# Reading a minibinder interface against an HxlR-type protein

A tryptophan beside a proline, on a loop near the start of the chain, is the landmark of this binding site. The target is an HTH hxlR-type domain-containing protein from Actinomycetota, and the binder is a helical minibinder of 85 residues.

Target sequence: MAVLGEPWTALILRDLFIGVTRFDALNAHLGVSRKVLTLRLSRLLDDEIVVKRAYAHRPERFDYILTAKGWQLCDILLAISAWGDQWTTSDAGPPALLHHRRCNHLTTAEIRCSHCGEPLHAADTEVTPLR

Starting binder: SLMGDFDEVEKQAKALQKKVAKAKPKEYKQVFKEAVKIQNQIEAVMEKIKKEKNEKERARLVAKLFMILIVMYYLKLEIQAILAQ

All structures and binding changes here are computed by a model, not measured. Each design mutates the parent, meaning the best binder so far.

## Design 1: valine 36 to leucine, leucine 69 to histidine, tyrosine 74 to histidine

Binder Val36 touches target Trp8 and Gly31, Leu69 meets target Gly5 and Pro7, and Tyr74 hydrogen-bonds to target Gly84 and Asp85. What happens when all three change?

Prediction: The modelled interface deteriorates sharply, and the binder cannot be placed reliably. Polar histidines may suit these packed positions poorly, but no single mutation can be blamed.

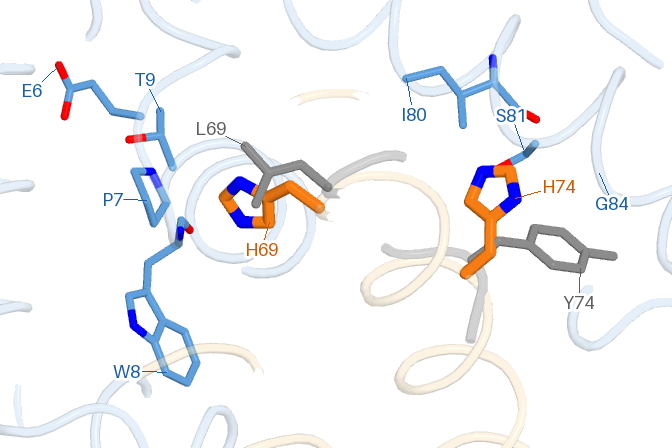
Tyrosine 74 and leucine 69 to histidine, overlaid on the parent's pose, with old side chains gray, new ones orange and target residues, including Pro7 and Gly84, blue. Throughout, dashed lines are the polar contacts of just the one model drawn; a bond that most other predictions lack is treated as absent in the text.

## Design 2: tyrosine 73 to glutamate

Tyr73, on binder helix 3, lies against target Ala10, Leu11, Arg14, Leu77 and Ile80. How does an acidic side chain fare here?

Prediction: Glutamate is predicted to weaken binding greatly, leaving no dependable pose. Despite the nearby arginine, this patch is mostly hydrophobic, and burying a charge is probably costly.

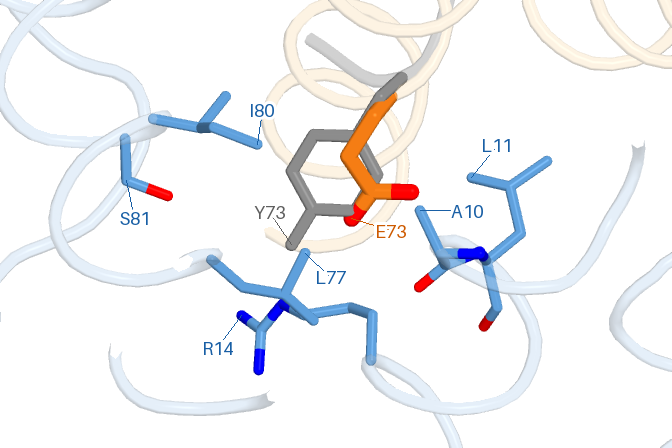
Tyrosine 73 to glutamate, among target Ala10, Leu11, Arg14 and Ile80.

## Design 3: tyrosine 73 to phenylalanine

Binder Tyr73 presents a hydroxyl-tipped ring to that same patch. What follows from removing only the hydroxyl?

Prediction: The design underperforms in silico. Its placement is uncertain, so contacts cannot explain why. The hydroxyl may add useful reach or polarity, although the parent shows no hydrogen bond from it to the target.

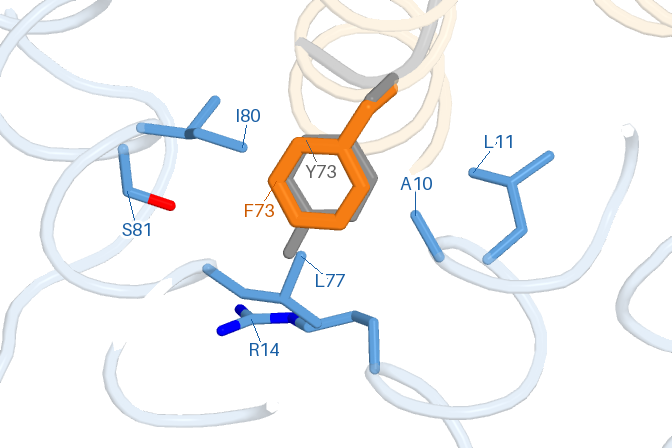
Tyrosine 73 to phenylalanine, beside target Leu11, Arg14, Leu77 and Ser81.

## Design 4: isoleucine 70 to leucine

Ile70, on binder helix 3, rests against target Ile80. Does exchanging it for an isomer matter?

Prediction: This mutation is expected to hurt, and no trustworthy pose emerges. Size and hydrophobicity hardly change, which suggests that the position of the branch matters.

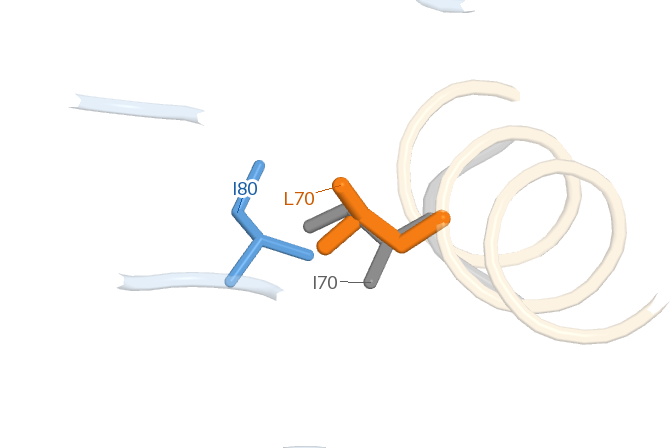
Isoleucine 70 to leucine, next to target Ile80.

## Design 5: glutamine 39 to methionine

Gln39, on binder helix 2, leans on target Trp8. What does a nonpolar side chain of similar length do?

Prediction: Methionine is predicted to strengthen binding greatly, and this design becomes the parent. Binder Met39 keeps target Trp8 and also reaches Pro7. A flexible thioether probably suits these rings better than a polar amide does.

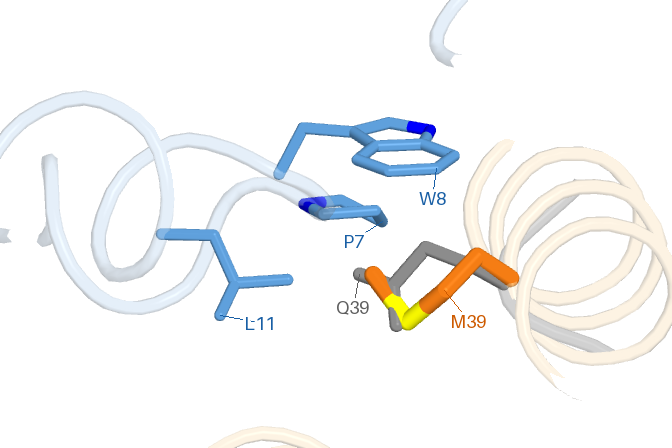
Glutamine 39 to methionine, with target Pro7, Trp8 and Leu11.

## Design 6: tyrosine 74 to lysine

Tyr74, on binder helix 3, contacts target Ser81, Thr88 and Pro95 and hydrogen-bonds to Gly84 and Asp85. How does a positive charge near that aspartate compare?

Prediction: It underperforms badly in silico. Lysine forms a salt bridge with target Asp85 but otherwise touches only Gly84, and binder Ile70 loses target Ile80. The charge pair apparently cannot replace the tyrosine's broad packing and hydrogen bonds.

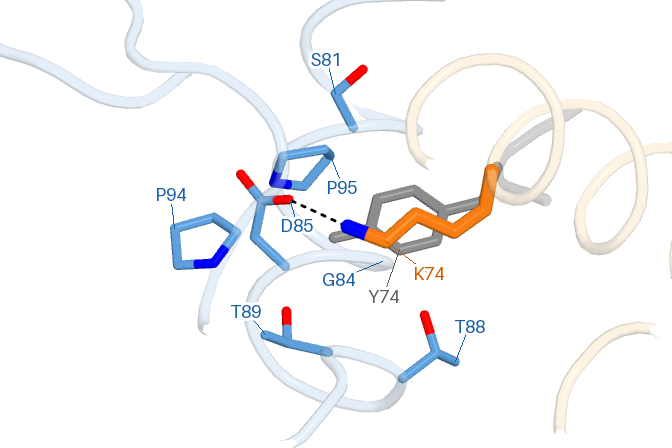
Tyrosine 74 to lysine, near target Gly84, Asp85, Thr88 and Pro95.

## Design 7: methionine 39 to tryptophan, leucine 69 to valine, leucine 77 to serine

Binder Met39 covers target Pro7 and Trp8, Leu69 meets target Gly5 and Pro7, and binder Leu77 touches target Arg14 and Pro95. What if the first grows while the others shrink?

Prediction: The combination is expected to hurt severely, and the binder has no settled placement. Crowding and lost hydrophobic contact are both plausible causes, but they cannot be separated.

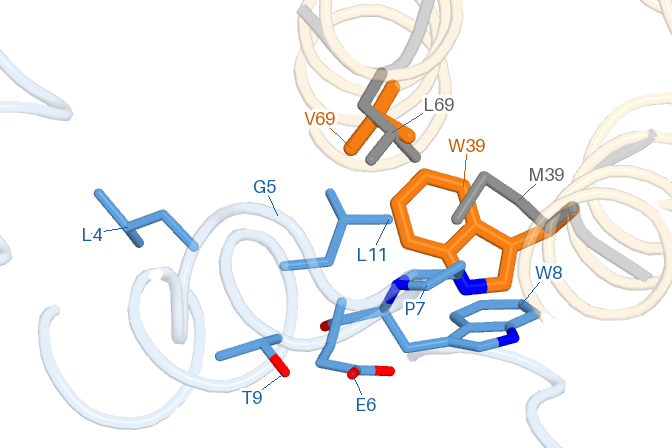
Methionine 39 to tryptophan and leucine 69 to valine, overlaid on the parent's pose near target Gly5, Pro7 and Trp8.

## Design 8: lysine 76 to tyrosine

Lys76, on binder helix 3, touches target Leu11 and hydrogen-bonds to the backbone of target Leu30. What does an aromatic side chain change?

Prediction: The modelled interface improves, making this the new parent. Tyrosine keeps both interactions and adds packing against target Trp8 and Leu30, probably because its ring suits that hydrophobic surface while it can still donate a hydrogen bond. Other contacts shift too: binder Tyr74 gains a hydrogen bond to target Thr89, and binder Val36 loses target Trp8.

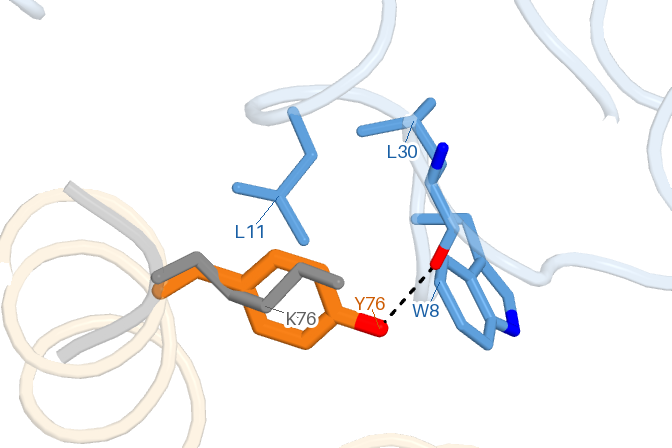
Lysine 76 to tyrosine, with target Trp8, Leu11 and Leu30.

## Design 9: glutamine 17 to tyrosine, phenylalanine 32 to leucine, glutamate 43 to tryptophan

Gln17, on binder helix 1, grazes target Thr88. On helix 2, Phe32 contacts target Leu30 and Gly31, and Glu43 forms a salt bridge with target Arg40. How do the replacements fare?

Prediction: Together they are predicted to diminish binding greatly. Tyr17 hydrogen-bonds to target Thr88 and Trp43 meets target Pro7, Val36 and Leu39, but the salt bridge disappears and Leu32 keeps only target Leu30. Those losses may outweigh the gains, though no mutation is tested alone.

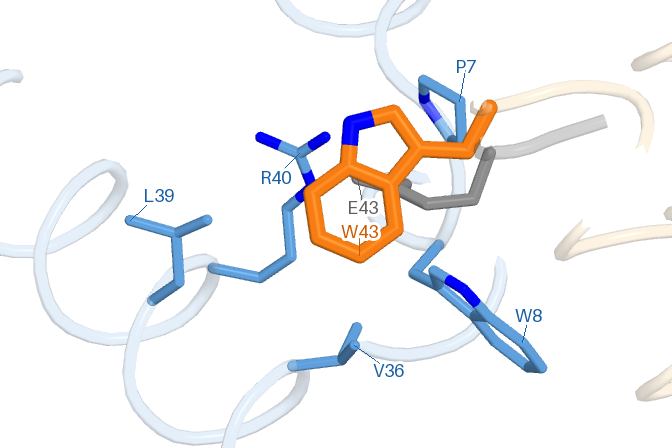
Glutamate 43 to tryptophan, near target Pro7, Val36, Leu39 and Arg40.

## Design 10: tyrosine 28 to phenylalanine, phenylalanine 32 to histidine, methionine 46 to tyrosine

Along binder helix 2, Tyr28 makes no lasting target contact, Phe32 touches target Leu30 and Gly31, and Met46 touches target Pro7. What is the net effect of changing them?

Prediction: The modelled interface holds level, and the parent stays. His32 hydrogen-bonds to the backbone of target Leu30. Tyr46 contacts target Met1, Glu6 and Pro7 and hydrogen-bonds to Glu6, which loses its salt bridge with binder Lys50. Gains and losses may cancel.

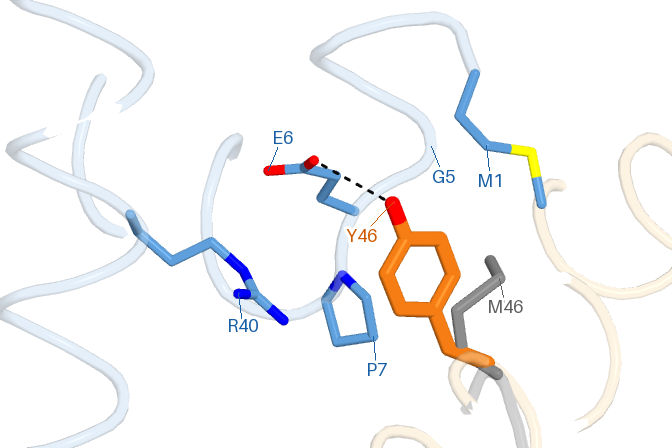
Methionine 46 to tyrosine, beside target Met1, Glu6 and Pro7.

## Design 11: glutamate 55 to lysine

Glu55, on binder helix 3, has no consistent partner on the target. Does reversing its charge matter?

Prediction: Expected binding is essentially unchanged, and the mutation is not kept. Lysine also finds no partner, which probably explains the tolerance.

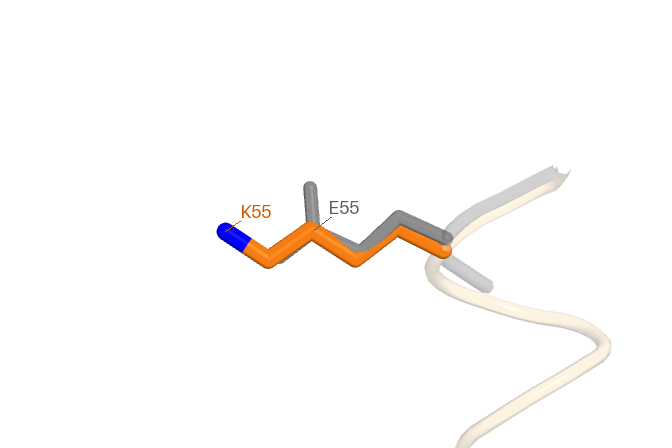
Glutamate 55 to lysine, with no target residue near enough to draw.

## Design 12: valine 36 to glutamine

Val36, on binder helix 2, now touches only target Gly31. How does a longer, polar side chain compare?

Prediction: It performs about the same in silico, so the parent remains. Glutamine preserves that contact, which may be enough, although binder Phe32 loses target Leu30 and binder Tyr74 loses its bond to target Thr89.

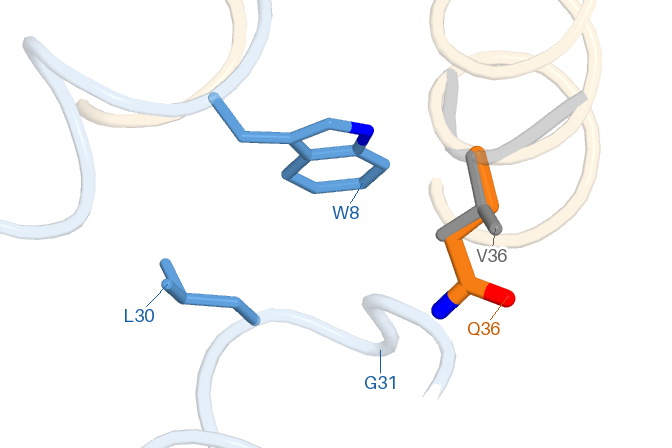
Valine 36 to glutamine, near target Trp8, Leu30 and Gly31.

## Design 13: tyrosine 73 to valine

Binder Tyr73 still spans target Ala10, Leu11, Arg14, Leu77 and Ile80. What does a small hydrophobic residue do in its place?

Prediction: Binding is predicted to weaken. Valine reaches only target Leu11, while binder Leu69 and Ile70 lose target Gly5 and Ile80, respectively. It seems too short to bridge the patch.

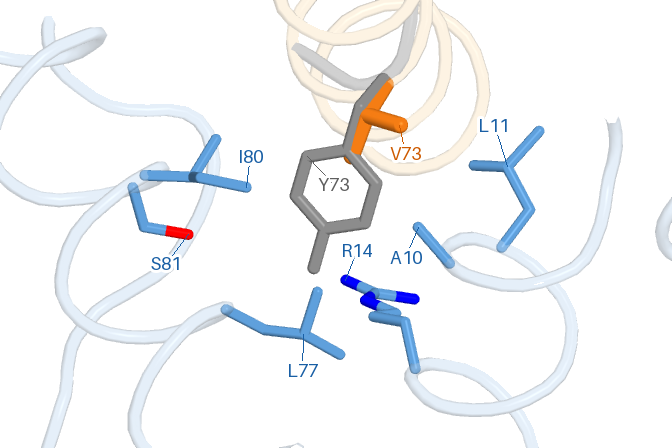
Tyrosine 73 to valine, among target Ala10, Leu11, Arg14 and Ile80.

## Design 14: tyrosine 73 to isoleucine

Isoleucine is one carbon larger than valine. How does it fare on the patch that binder Tyr73 covers?

Prediction: The modelled interface deteriorates steeply relative to the parent. Isoleucine touches target Ala10, Leu11 and Ile80 but misses target Arg14 and Leu77, suggesting that it lacks the ring's reach. Binder Ile70 shifts from target Ile80 to Trp83, and binder Leu77 loses target Pro95. The contacts do not clearly explain why it trails valine.

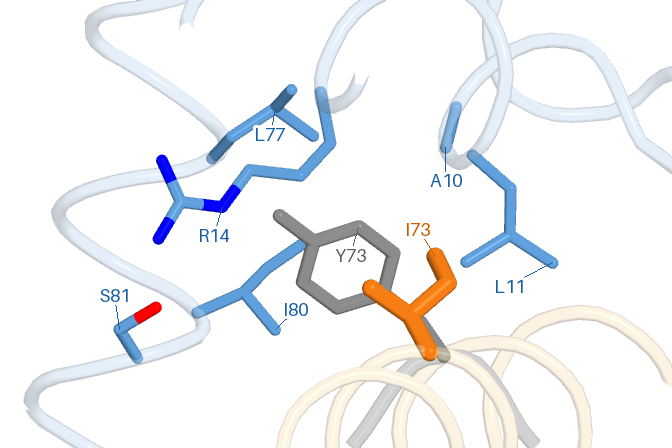
Tyrosine 73 to isoleucine, with target Ala10, Leu11, Leu77 and Ile80.

## Design 15: phenylalanine 6 to leucine, valine 9 to isoleucine, methionine 46 to tyrosine

Phe6 and Val9, on binder helix 1, make no persistent target contact, while binder Met46 touches target Pro7. What does Tyr46 do in this company?

Prediction: The trio is predicted to boost binding, and the design becomes the parent. Tyr46 again covers target Met1, Glu6 and Pro7, hydrogen-bonding to Glu6 as binder Lys50 loses its salt bridge. Binder Leu6 and Ile9 do not engage the target but may adjust internal packing. Since design 10 also carries Tyr46 and is neutral, credit belongs to the combination.

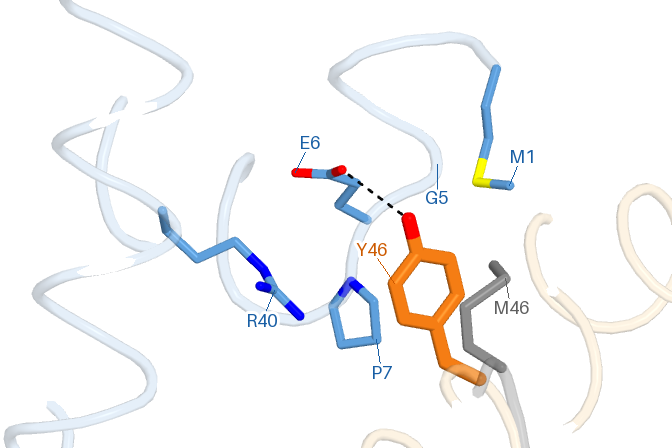
Methionine 46 to tyrosine, with target Met1, Gly5, Glu6 and Pro7.

## Design 16: tyrosine 46 to methionine, tyrosine 74 to phenylalanine, glutamate 78 to glutamine

Binder Tyr46 hydrogen-bonds to target Glu6, Tyr74 does so to target Gly84 and Asp85, and Glu78 on helix 3 touches target Pro95. What comes of replacing them together?

Prediction: This set is expected to hurt greatly. Met46 retains target Met1 and Pro7, Gln78 keeps target Pro95, and Phe74 settles against target Ile80, Ser81, Trp83 and Gly84. Both tyrosines' hydrogen bonds vanish, a likely cause, though each mutation's share is unknown.

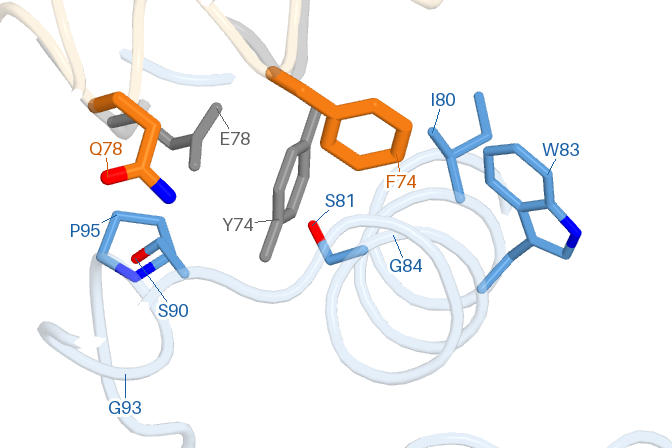
Tyrosine 74 to phenylalanine and glutamate 78 to glutamine, near target Ile80, Trp83, Gly84 and Pro95.

## Design 17: isoleucine 42 to valine, tyrosine 73 to leucine, glutamate 78 to threonine

Ile42, on binder helix 2, touches target Pro7, Tyr73 fills its mostly hydrophobic patch, and Glu78 meets target Pro95. How do smaller side chains compare?

Prediction: The design underperforms the parent in silico. Val42 keeps target Pro7, Leu73 misses target Arg14 and Leu77, and Thr78 only brushes target Pro95. Binder Tyr74 also loses target Ser81. Losing Tyr73 probably contributes, given its earlier replacements.

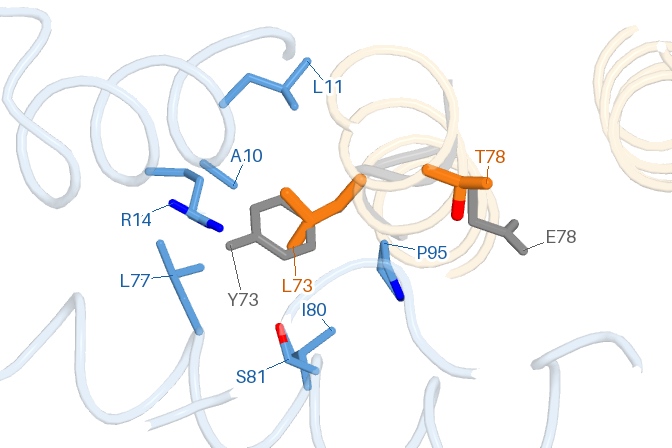
Tyrosine 73 to leucine and glutamate 78 to threonine, with target Leu11, Arg14, Ile80 and Pro95.

## The resulting binder

Design 15 is the best overall and far outperforms the start in silico. It carries phenylalanine 6 to leucine, valine 9 to isoleucine, glutamine 39 to methionine, methionine 46 to tyrosine and lysine 76 to tyrosine, and its interface is modelled with confidence.

Final binder: SLMGDLDEIEKQAKALQKKVAKAKPKEYKQVFKEAVKIMNQIEAVYEKIKKEKNEKERARLVAKLFMILIVMYYLYLEIQAILAQ

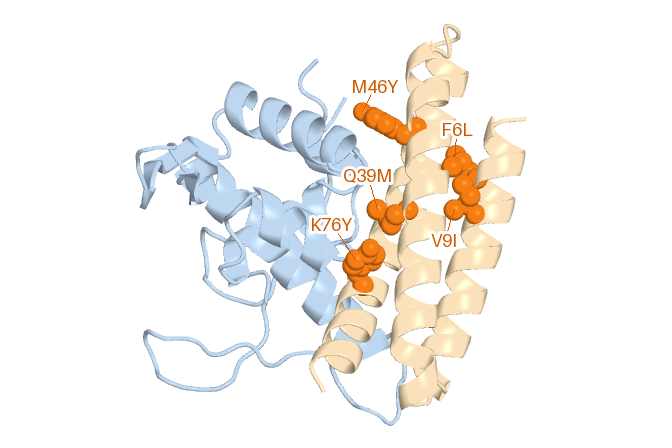
The final complex, with the target pale blue, the binder pale orange and side chains that differ from the start as orange spheres.

## What this target wants from a binder

The predictions favor an interface carried by binder helices 2 and 3, with hydrophobic cover for target Pro7 and Trp8. Methionine suits binder position 39, and tyrosine at 76 combines ring packing with a backbone hydrogen bond. Tyrosine at 46 reaches target Glu6, although its benefit appears only in combination.

On helix 3, the predictions favor Tyr73 spanning the patch around target Leu11 and Ile80, and Tyr74 hydrogen-bonding to target Gly84 and Asp85. Isoleucine is preferred to leucine at binder position 70. Binder Glu43, Leu69 and Leu77 seem worth keeping, on the weaker evidence of combined mutations, while binder positions 36 and 55 tolerate glutamine and lysine, respectively.

The changes to avoid, by these predictions, are replacing binder Tyr73 with an acidic or aliphatic residue, or even phenylalanine, and trading the packing and hydrogen bonds of binder Tyr74 for a salt bridge.